# A nanobody against a bacterial BrnT family toxin

Target, a BrnT family toxin: MRFEWDERKRLRNIDKHGLDFRDVFMLFEAPHVIVPSRHSGPEPRSLAIGAIEGRIVTTVFTRRGANRRIISLRSARDDERRHYLQLLS

Starting nanobody: QVQLQESGGGLVQAGGSLRVSCAASGRTLSTHGIAWFRQAPGKEREFLAAMMRKDKELYGDSVRGRFTISRDYAKNSVDLQLDGLRPEDTAVYYCAAVSLYARRISTDLVLYWGQGTQVTVSS

The predicted pose of the binder on its target:
Amino acid sequence: MRFEWDERKRLRNIDKHGLDFRDVFMLFEAPHVIVPSRHSGPEPRSLAIGAIEGRIVTTVFTRRGANRRIISLRSARDDERRHYLQLLS
Amino acid sequence: QVQLQESGGGLVQAGGSLRVSCAASGRTLSTHGIAWFRQAPGKEREFLAAMMRKDKELYGDSVRGRFTISRDYAKNSVDLQLDGLRPEDTAVYYCAAVSLYARRISTDLVLYWGQGTQVTVSS
Repeated sequence: MRFEWDERKRLRNIDKHGLDFRDVFMLFEAPHVIVPSRHSGPEPRSLAIGAIEGRIVTTVFTRRGANRRIISLRSARDDERRHYLQLLS
Repeated sequence: QVQLQESGGGLVQAGGSLRVSCAASGRTLSTHGIAWFRQAPGKEREFLAAMMRKDKELYGDSVRGRFTISRDYAKNSVDLQLDGLRPEDTAVYYCAAVSLYARRISTDLVLYWGQGTQVTVSS
């Protein structure tokens, strides 16, 4: 599984959320939940909820062939956190 | 009555890929979640991944980013793409039907099992 992103978005995401897209592989290599995102854009988006270094996080991404393009990485919201904790119970 | 049929297993060299498919009878994919498990010799069945309602995907610890679940509406199947295969992935791979609203996936919550398909990874 390979990842791609806009480098300027990666830097803004660090500034805004304290989370680096370069660490997103940790989420996908551990237990996680994927749900479709309701976006009206031309490219469907998905949410992946998992953990990075003990934090429960959500990444917004699109599928690009074998690649996943990372759009944002943030702390999980309460409903998203619930999905993740239910998977582990 | 629910019937699940696995296919796509076989012999593959390490580093290779396989796609295993779970064909389901009737309306099973609309009324049940579909999970993939595997069982290596002498080990317990372990959860890999599940396809739930509204295309929610669940991934377990053993997958390690190497397996991807998908739904094929044309074939009425739930498939598991197995990439980067290693000898320790050698197992019987089982399809399972679970409650569409299951919050966790474990063997004691499986409603129906498929017959299994053998995946053998040689070095």

The site centers on the target's strand from His32 to Pro36, flanked by Pro31, Arg63 and a helix bearing His83, Gln86 and Leu87. The nanobody's CDR2 runs along the strand, while CDR3 reaches the helix. Numbering is sequential along each chain.

All structures and binding changes here are computed, and none has been checked by experiment. Each candidate is compared with the baseline, the best design up to that point. Replacements are always in the nanobody.

## The CDR2 turn and the outlying loops

The first candidate combines Lys54 to Gln, Asp55 to Lys, Lys56 to Leu and Arg104 to Leu, and is computed to be strongly unfavorable. In the starting design, Lys56 lies against the target's Val33, Val35 and His83, hydrogen bonding to the histidine, and Asp55 rests on the target's Pro36. Lys54 and Arg104 make only glancing contact. The candidate cannot be placed reliably on the target, and no single replacement can be blamed.

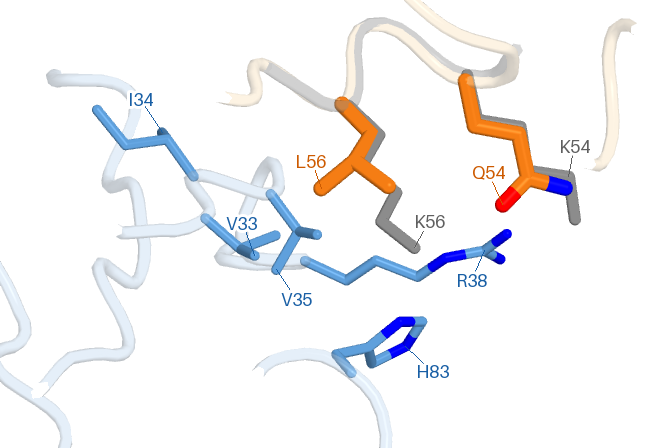
Lys56 to Leu and Lys54 to Gln, laid onto the earlier pose near target Val33, Val35 and His83, with old side chains gray, new ones orange and target residues blue. Here and below, any dashes link polar atoms that lie close in one sampled model; the text follows the consensus of the predictions, so the two can differ.

Thr31 to Ser in CDR1, together with Leu109 to Ser in CDR3, is computed to be favorable. Neither position holds a steady contact with the target before or after, so the contacts do not explain the gain. Both serines enter the baseline.

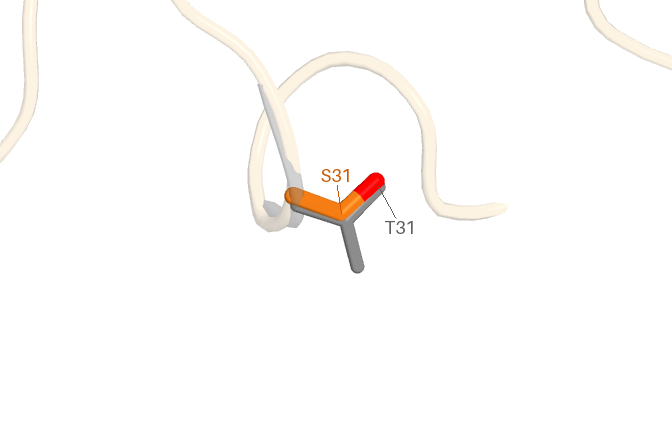
Thr31 to Ser, with no target residue close enough to be drawn.

## Between the strand and the helix

For Leu58 to Phe in CDR2, the computed effect is strongly unfavorable. Leucine bridges the target's Val33 and Leu87, a nonpolar patch spanning strand and helix. Phenylalanine reaches the same residues, but the nanobody's Lys56 loses its hydrogen bond to the target's His83. The larger, flat ring may fit the patch poorly and disturb its neighbors.

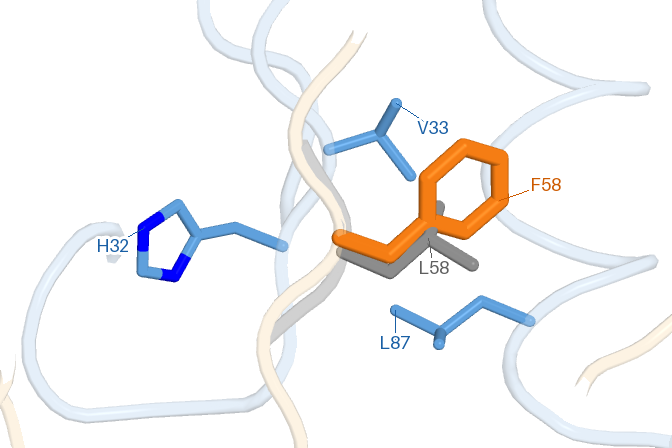
Leu58 to Phe beside target His32, Val33 and Leu87.

Pairing Leu58 to Ser with Arg104 to Phe is computed to be highly unfavorable. No dependable binding arrangement emerges. Serine is probably too small and polar to cover the Val33 and Leu87 patch, but the arginine that lay against the target's Ser89 is also gone, so the causes cannot be separated.

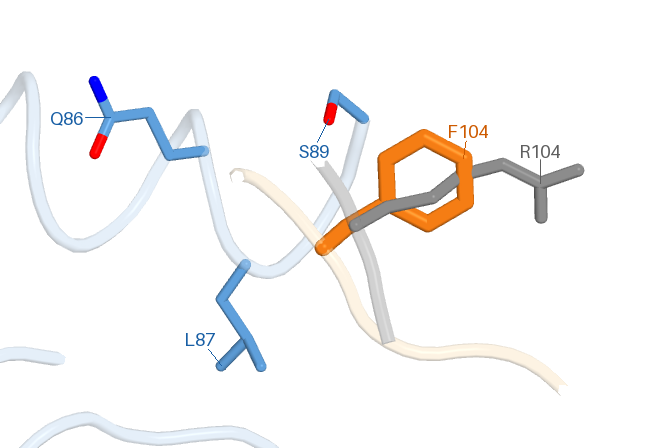
Arg104 to Phe, laid onto the earlier pose near target Gln86, Leu87 and Ser89.

The combination of Ser31 to Thr, Asp55 to Gly, Leu100 to Arg and Ser109 to Leu is computed to be very unfavorable. The position of the nanobody becomes uncertain. Of the replaced residues, only Asp55 touches the target in the baseline, grazing Ile34 and Pro36. Undoing the earlier serine pair could contribute, as could a more flexible turn with glycine.

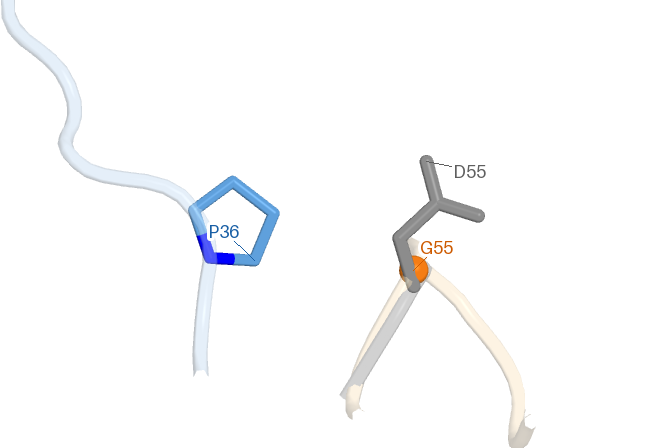
Asp55 to Gly near target Pro36.

Lys56 to Ile, on its own, is computed to be favorable. Lysine's contacts with the target's Val33 and His83, including the hydrogen bond, drop away, leaving isoleucine against Val35. A compact, branched hydrocarbon plausibly suits that valine better than a flexible, charged chain, and the hydrogen bond appears dispensable. Ile56 joins the baseline.

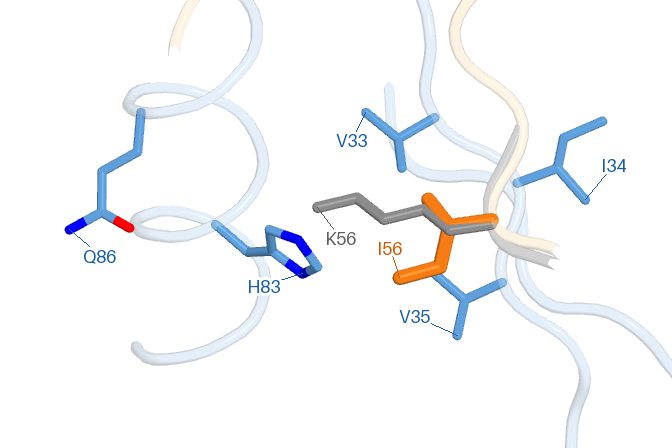
Lys56 to Ile among target Val33, Ile34, Val35, His83 and Gln86.

## The strand pairing and the CDR3 edge

A candidate with Ile56 to His, Tyr59 to Ile, Arg103 to Leu and Arg104 to Asn is computed to be strongly unfavorable. In the baseline, Tyr59 forms a backbone hydrogen bond with the target's His32 and lies across His32 and Ile34, while the arginines skirt the target from Gln86 to Ser89. Those side chains change along with the one covering Val35, and the modelling finds no convincing complex in which to trace the damage.

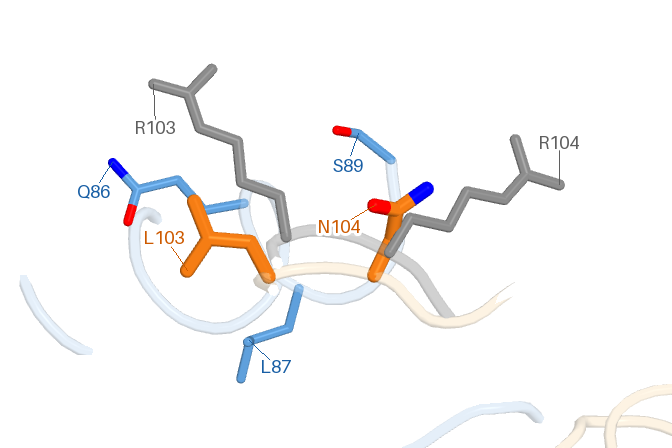
Arg103 to Leu and Arg104 to Asn, laid onto the earlier pose near target Gln86, Leu87 and Ser89.

Leu58 to Phe, now alongside Ile56, is computed to be unfavorable. The ring again meets the target's Val33 and Leu87, just as leucine does. With no Lys56 hydrogen bond left to lose, the remaining penalty suggests that leucine's shape is itself the better match.

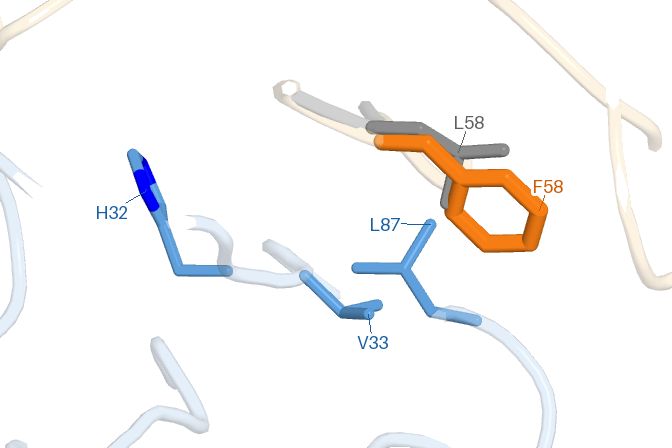
Leu58 to Phe with target His32, Val33 and Leu87.

Together, Asp55 to Glu, Ile56 to Tyr, Tyr59 to Trp and Arg103 to Asn are computed to be unfavorable. Glu55 stays peripheral, and Trp59 keeps the tyrosine's contacts. Tyr56 extends from the target's Val35 to Pro36, and Asn103 gains a hydrogen bond to the target's Gln86. The contacts do not account for the decline, a reminder that added interactions need not improve a design.

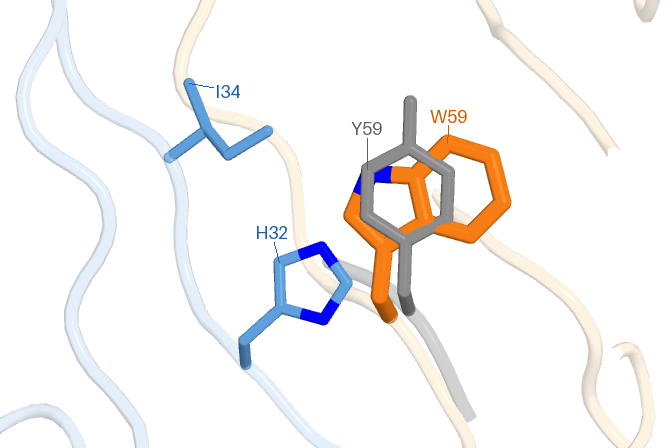
Tyr59 to Trp against target His32 and Ile34.

The computed result for Lys54 to His, Asp55 to Met, Ile56 to Thr and Tyr59 to Gly is highly unfavorable. The candidate has no trustworthy placement. Glycine removes the ring covering the target's His32 and Ile34, and threonine brings a hydroxyl to the position facing Val35. Either could be costly, though neither is isolated.

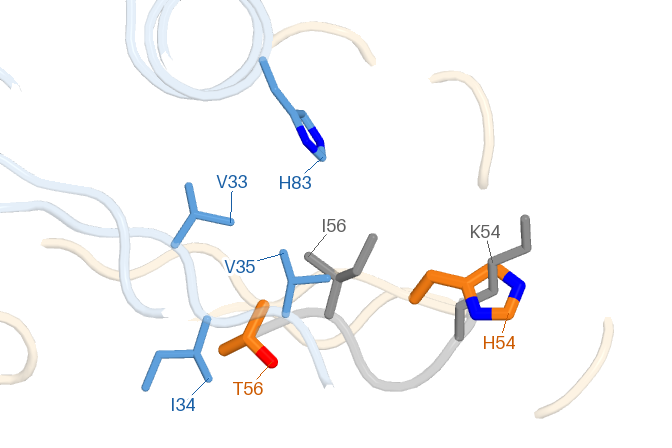
Ile56 to Thr and Lys54 to His, laid onto the earlier pose near target Val33, Ile34, Val35 and His83.

## CDR1 and the body of CDR3

Thr28 to Ile in CDR1, with Ser99 to Asp, Leu100 to Pro and Asp108 to Arg in CDR3, is computed to be favorable. None of these positions touches the target consistently in either design. Proline and the rearranged charges might settle CDR3, but that is conjecture. All four are carried forward, and in the new baseline Ile56 reaches the target's His83 as well as Val35.

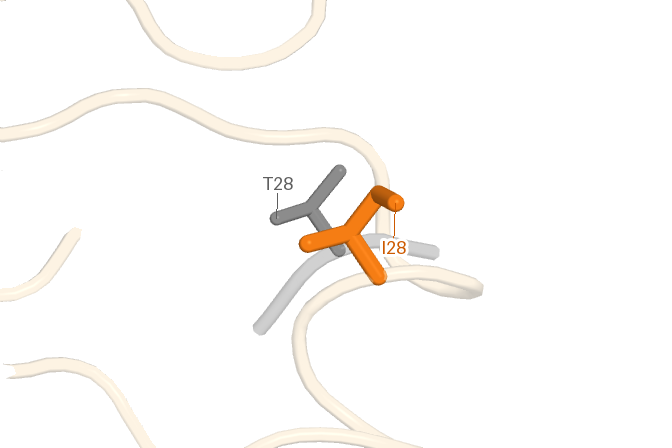
Thr28 to Ile, with no target residue near enough to be drawn.

## Along the CDR2 face

Ile56 to Pro with Tyr59 to Trp is computed to be strongly unfavorable. The contacts with the target's Val35, His83, His32 and Ile34 give way to an unresolved arrangement. Trp59 stayed in place in an earlier candidate, so suspicion falls on proline, which restricts the backbone just before the strand pairing. The two replacements remain unseparated, however.

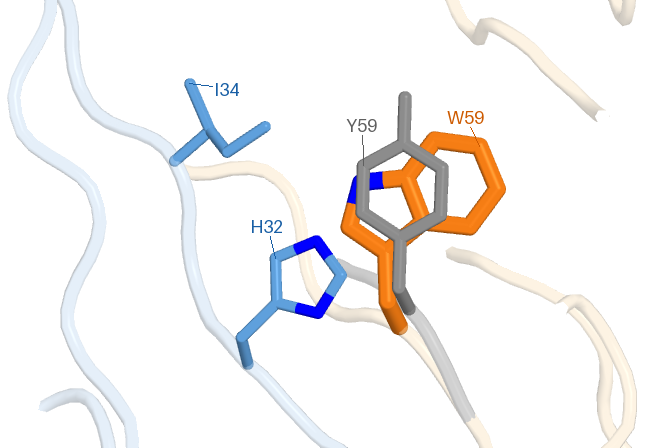
Tyr59 to Trp near target His32 and Ile34.

A candidate carrying Lys54 to Arg, Asp55 to Pro, Leu58 to Phe and Arg103 to Lys is computed to be very unfavorable. Positions 54 and 55 still only brush the strand, and Lys103 retains the contact with the target's Gln86. Phe58 adds the target's His83 to Val33 and Leu87. The contacts show no obvious loss, although Phe58's earlier results make it a likely contributor.

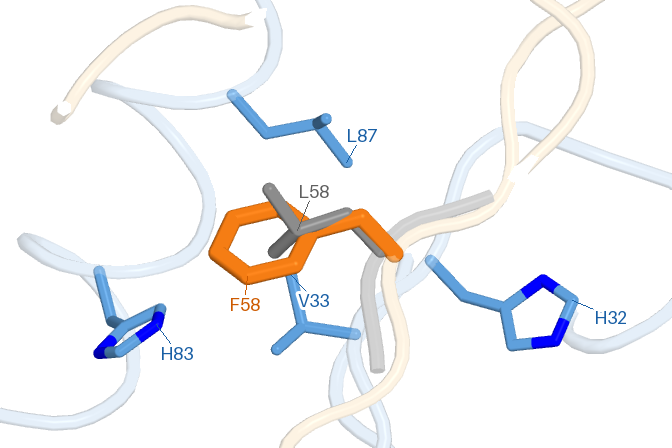
Leu58 to Phe among target His32, Val33, His83 and Leu87.

The single replacement Tyr59 to Phe is computed to be unfavorable. The backbone hydrogen bond to the target's His32 survives, as do the contacts with His32 and Ile34. Only the hydroxyl is removed, which implies that it helps in some way the contacts do not reveal.

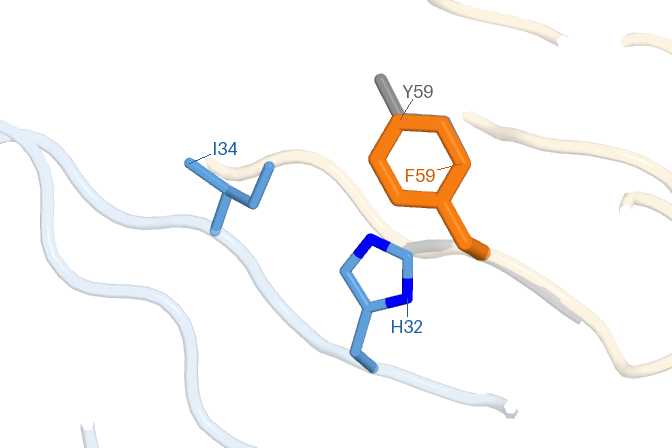
Tyr59 to Phe beside target His32 and Ile34.

Combining Asp55 to Gly, Ile56 to Lys, Asp99 to Ser and Pro100 to Arg is computed to be unfavorable. Lys56 recovers its contact with the target's Val33 and its hydrogen bond to His83. Gly55 remains marginal, and positions 99 and 100 stay clear of the target. The result agrees with the earlier preference for Ile56, though the other replacements may share the cost.

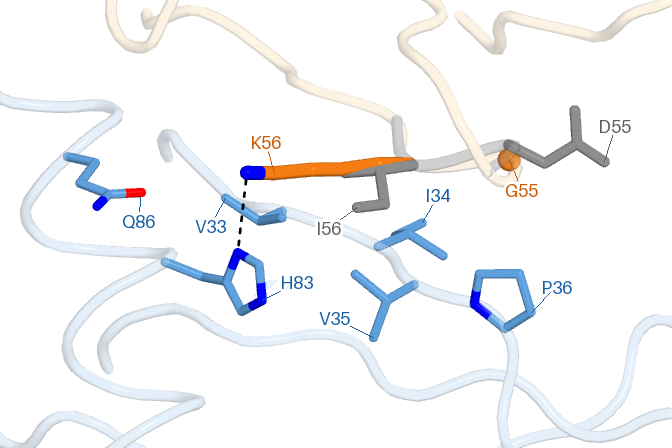
Ile56 to Lys and Asp55 to Gly near target Val33, Val35, Pro36 and His83.

Asp55 to Trp alone is computed to be strongly unfavorable. Like aspartate, tryptophan only skims the target's Ile34 and Pro36, and the neighboring Ile56 loses contact with the target's His83. The bulky ring may shift the turn without finding a surface of its own.

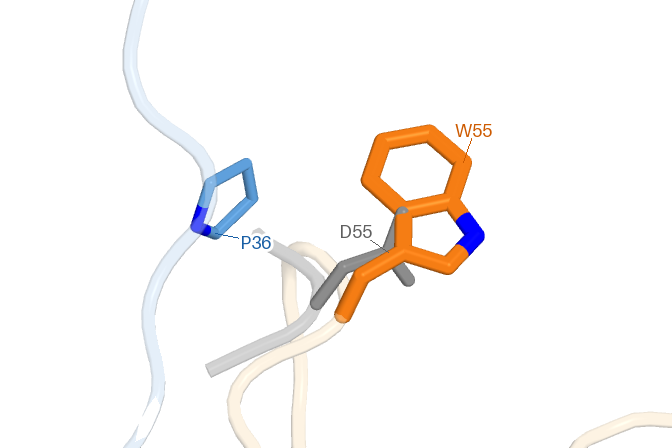
Asp55 to Trp near target Pro36.

## The interface as a whole

The best design carries Thr28 to Ile, Thr31 to Ser, Lys56 to Ile, Ser99 to Asp, Leu100 to Pro, Asp108 to Arg and Leu109 to Ser. It is computed to be far more favorable than the start, and its interface is predicted with confidence.

Final nanobody: QVQLQESGGGLVQAGGSLRVSCAASGRILSSHGIAWFRQAPGKEREFLAAMMRKDIELYGDSVRGRFTISRDYAKNSVDLQLDGLRPEDTAVYYCAAVDPYARRISTRSVLYWGQGTQVTVSS

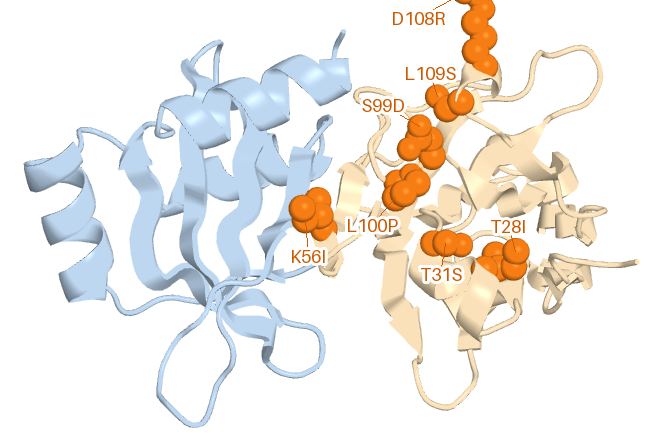
The final complex, with the target pale blue, the nanobody pale orange and side chains that differ from the start as orange spheres.

The predictions favor a CDR2 that pairs with the target's strand, through backbone hydrogen bonds from Glu57 to Ile34 and from Tyr59 to His32. They favor branched, nonpolar side chains beside that pairing: Ile56 against the target's Val35 and His83, and Leu58 against Val33 and Leu87. At position 59, tyrosine is preferred to phenylalanine.

Glu57 also forms a salt bridge with the target's Arg63, and framework Asp61 rests on the target's Pro31, though neither was varied. In CDR3, Arg103 meets the target's Gln86 and Arg104 hydrogen bonds to the backbone of Ser89. Both arginines were replaced only in combinations, so their individual worth is uncertain.

The predictions argue against phenylalanine at 58, tryptophan at 55 and several simultaneous replacements in CDR2. With that face preserved, they favor exploring CDR1 and CDR3 positions away from the target, where grouped replacements bring computed gains without direct contact.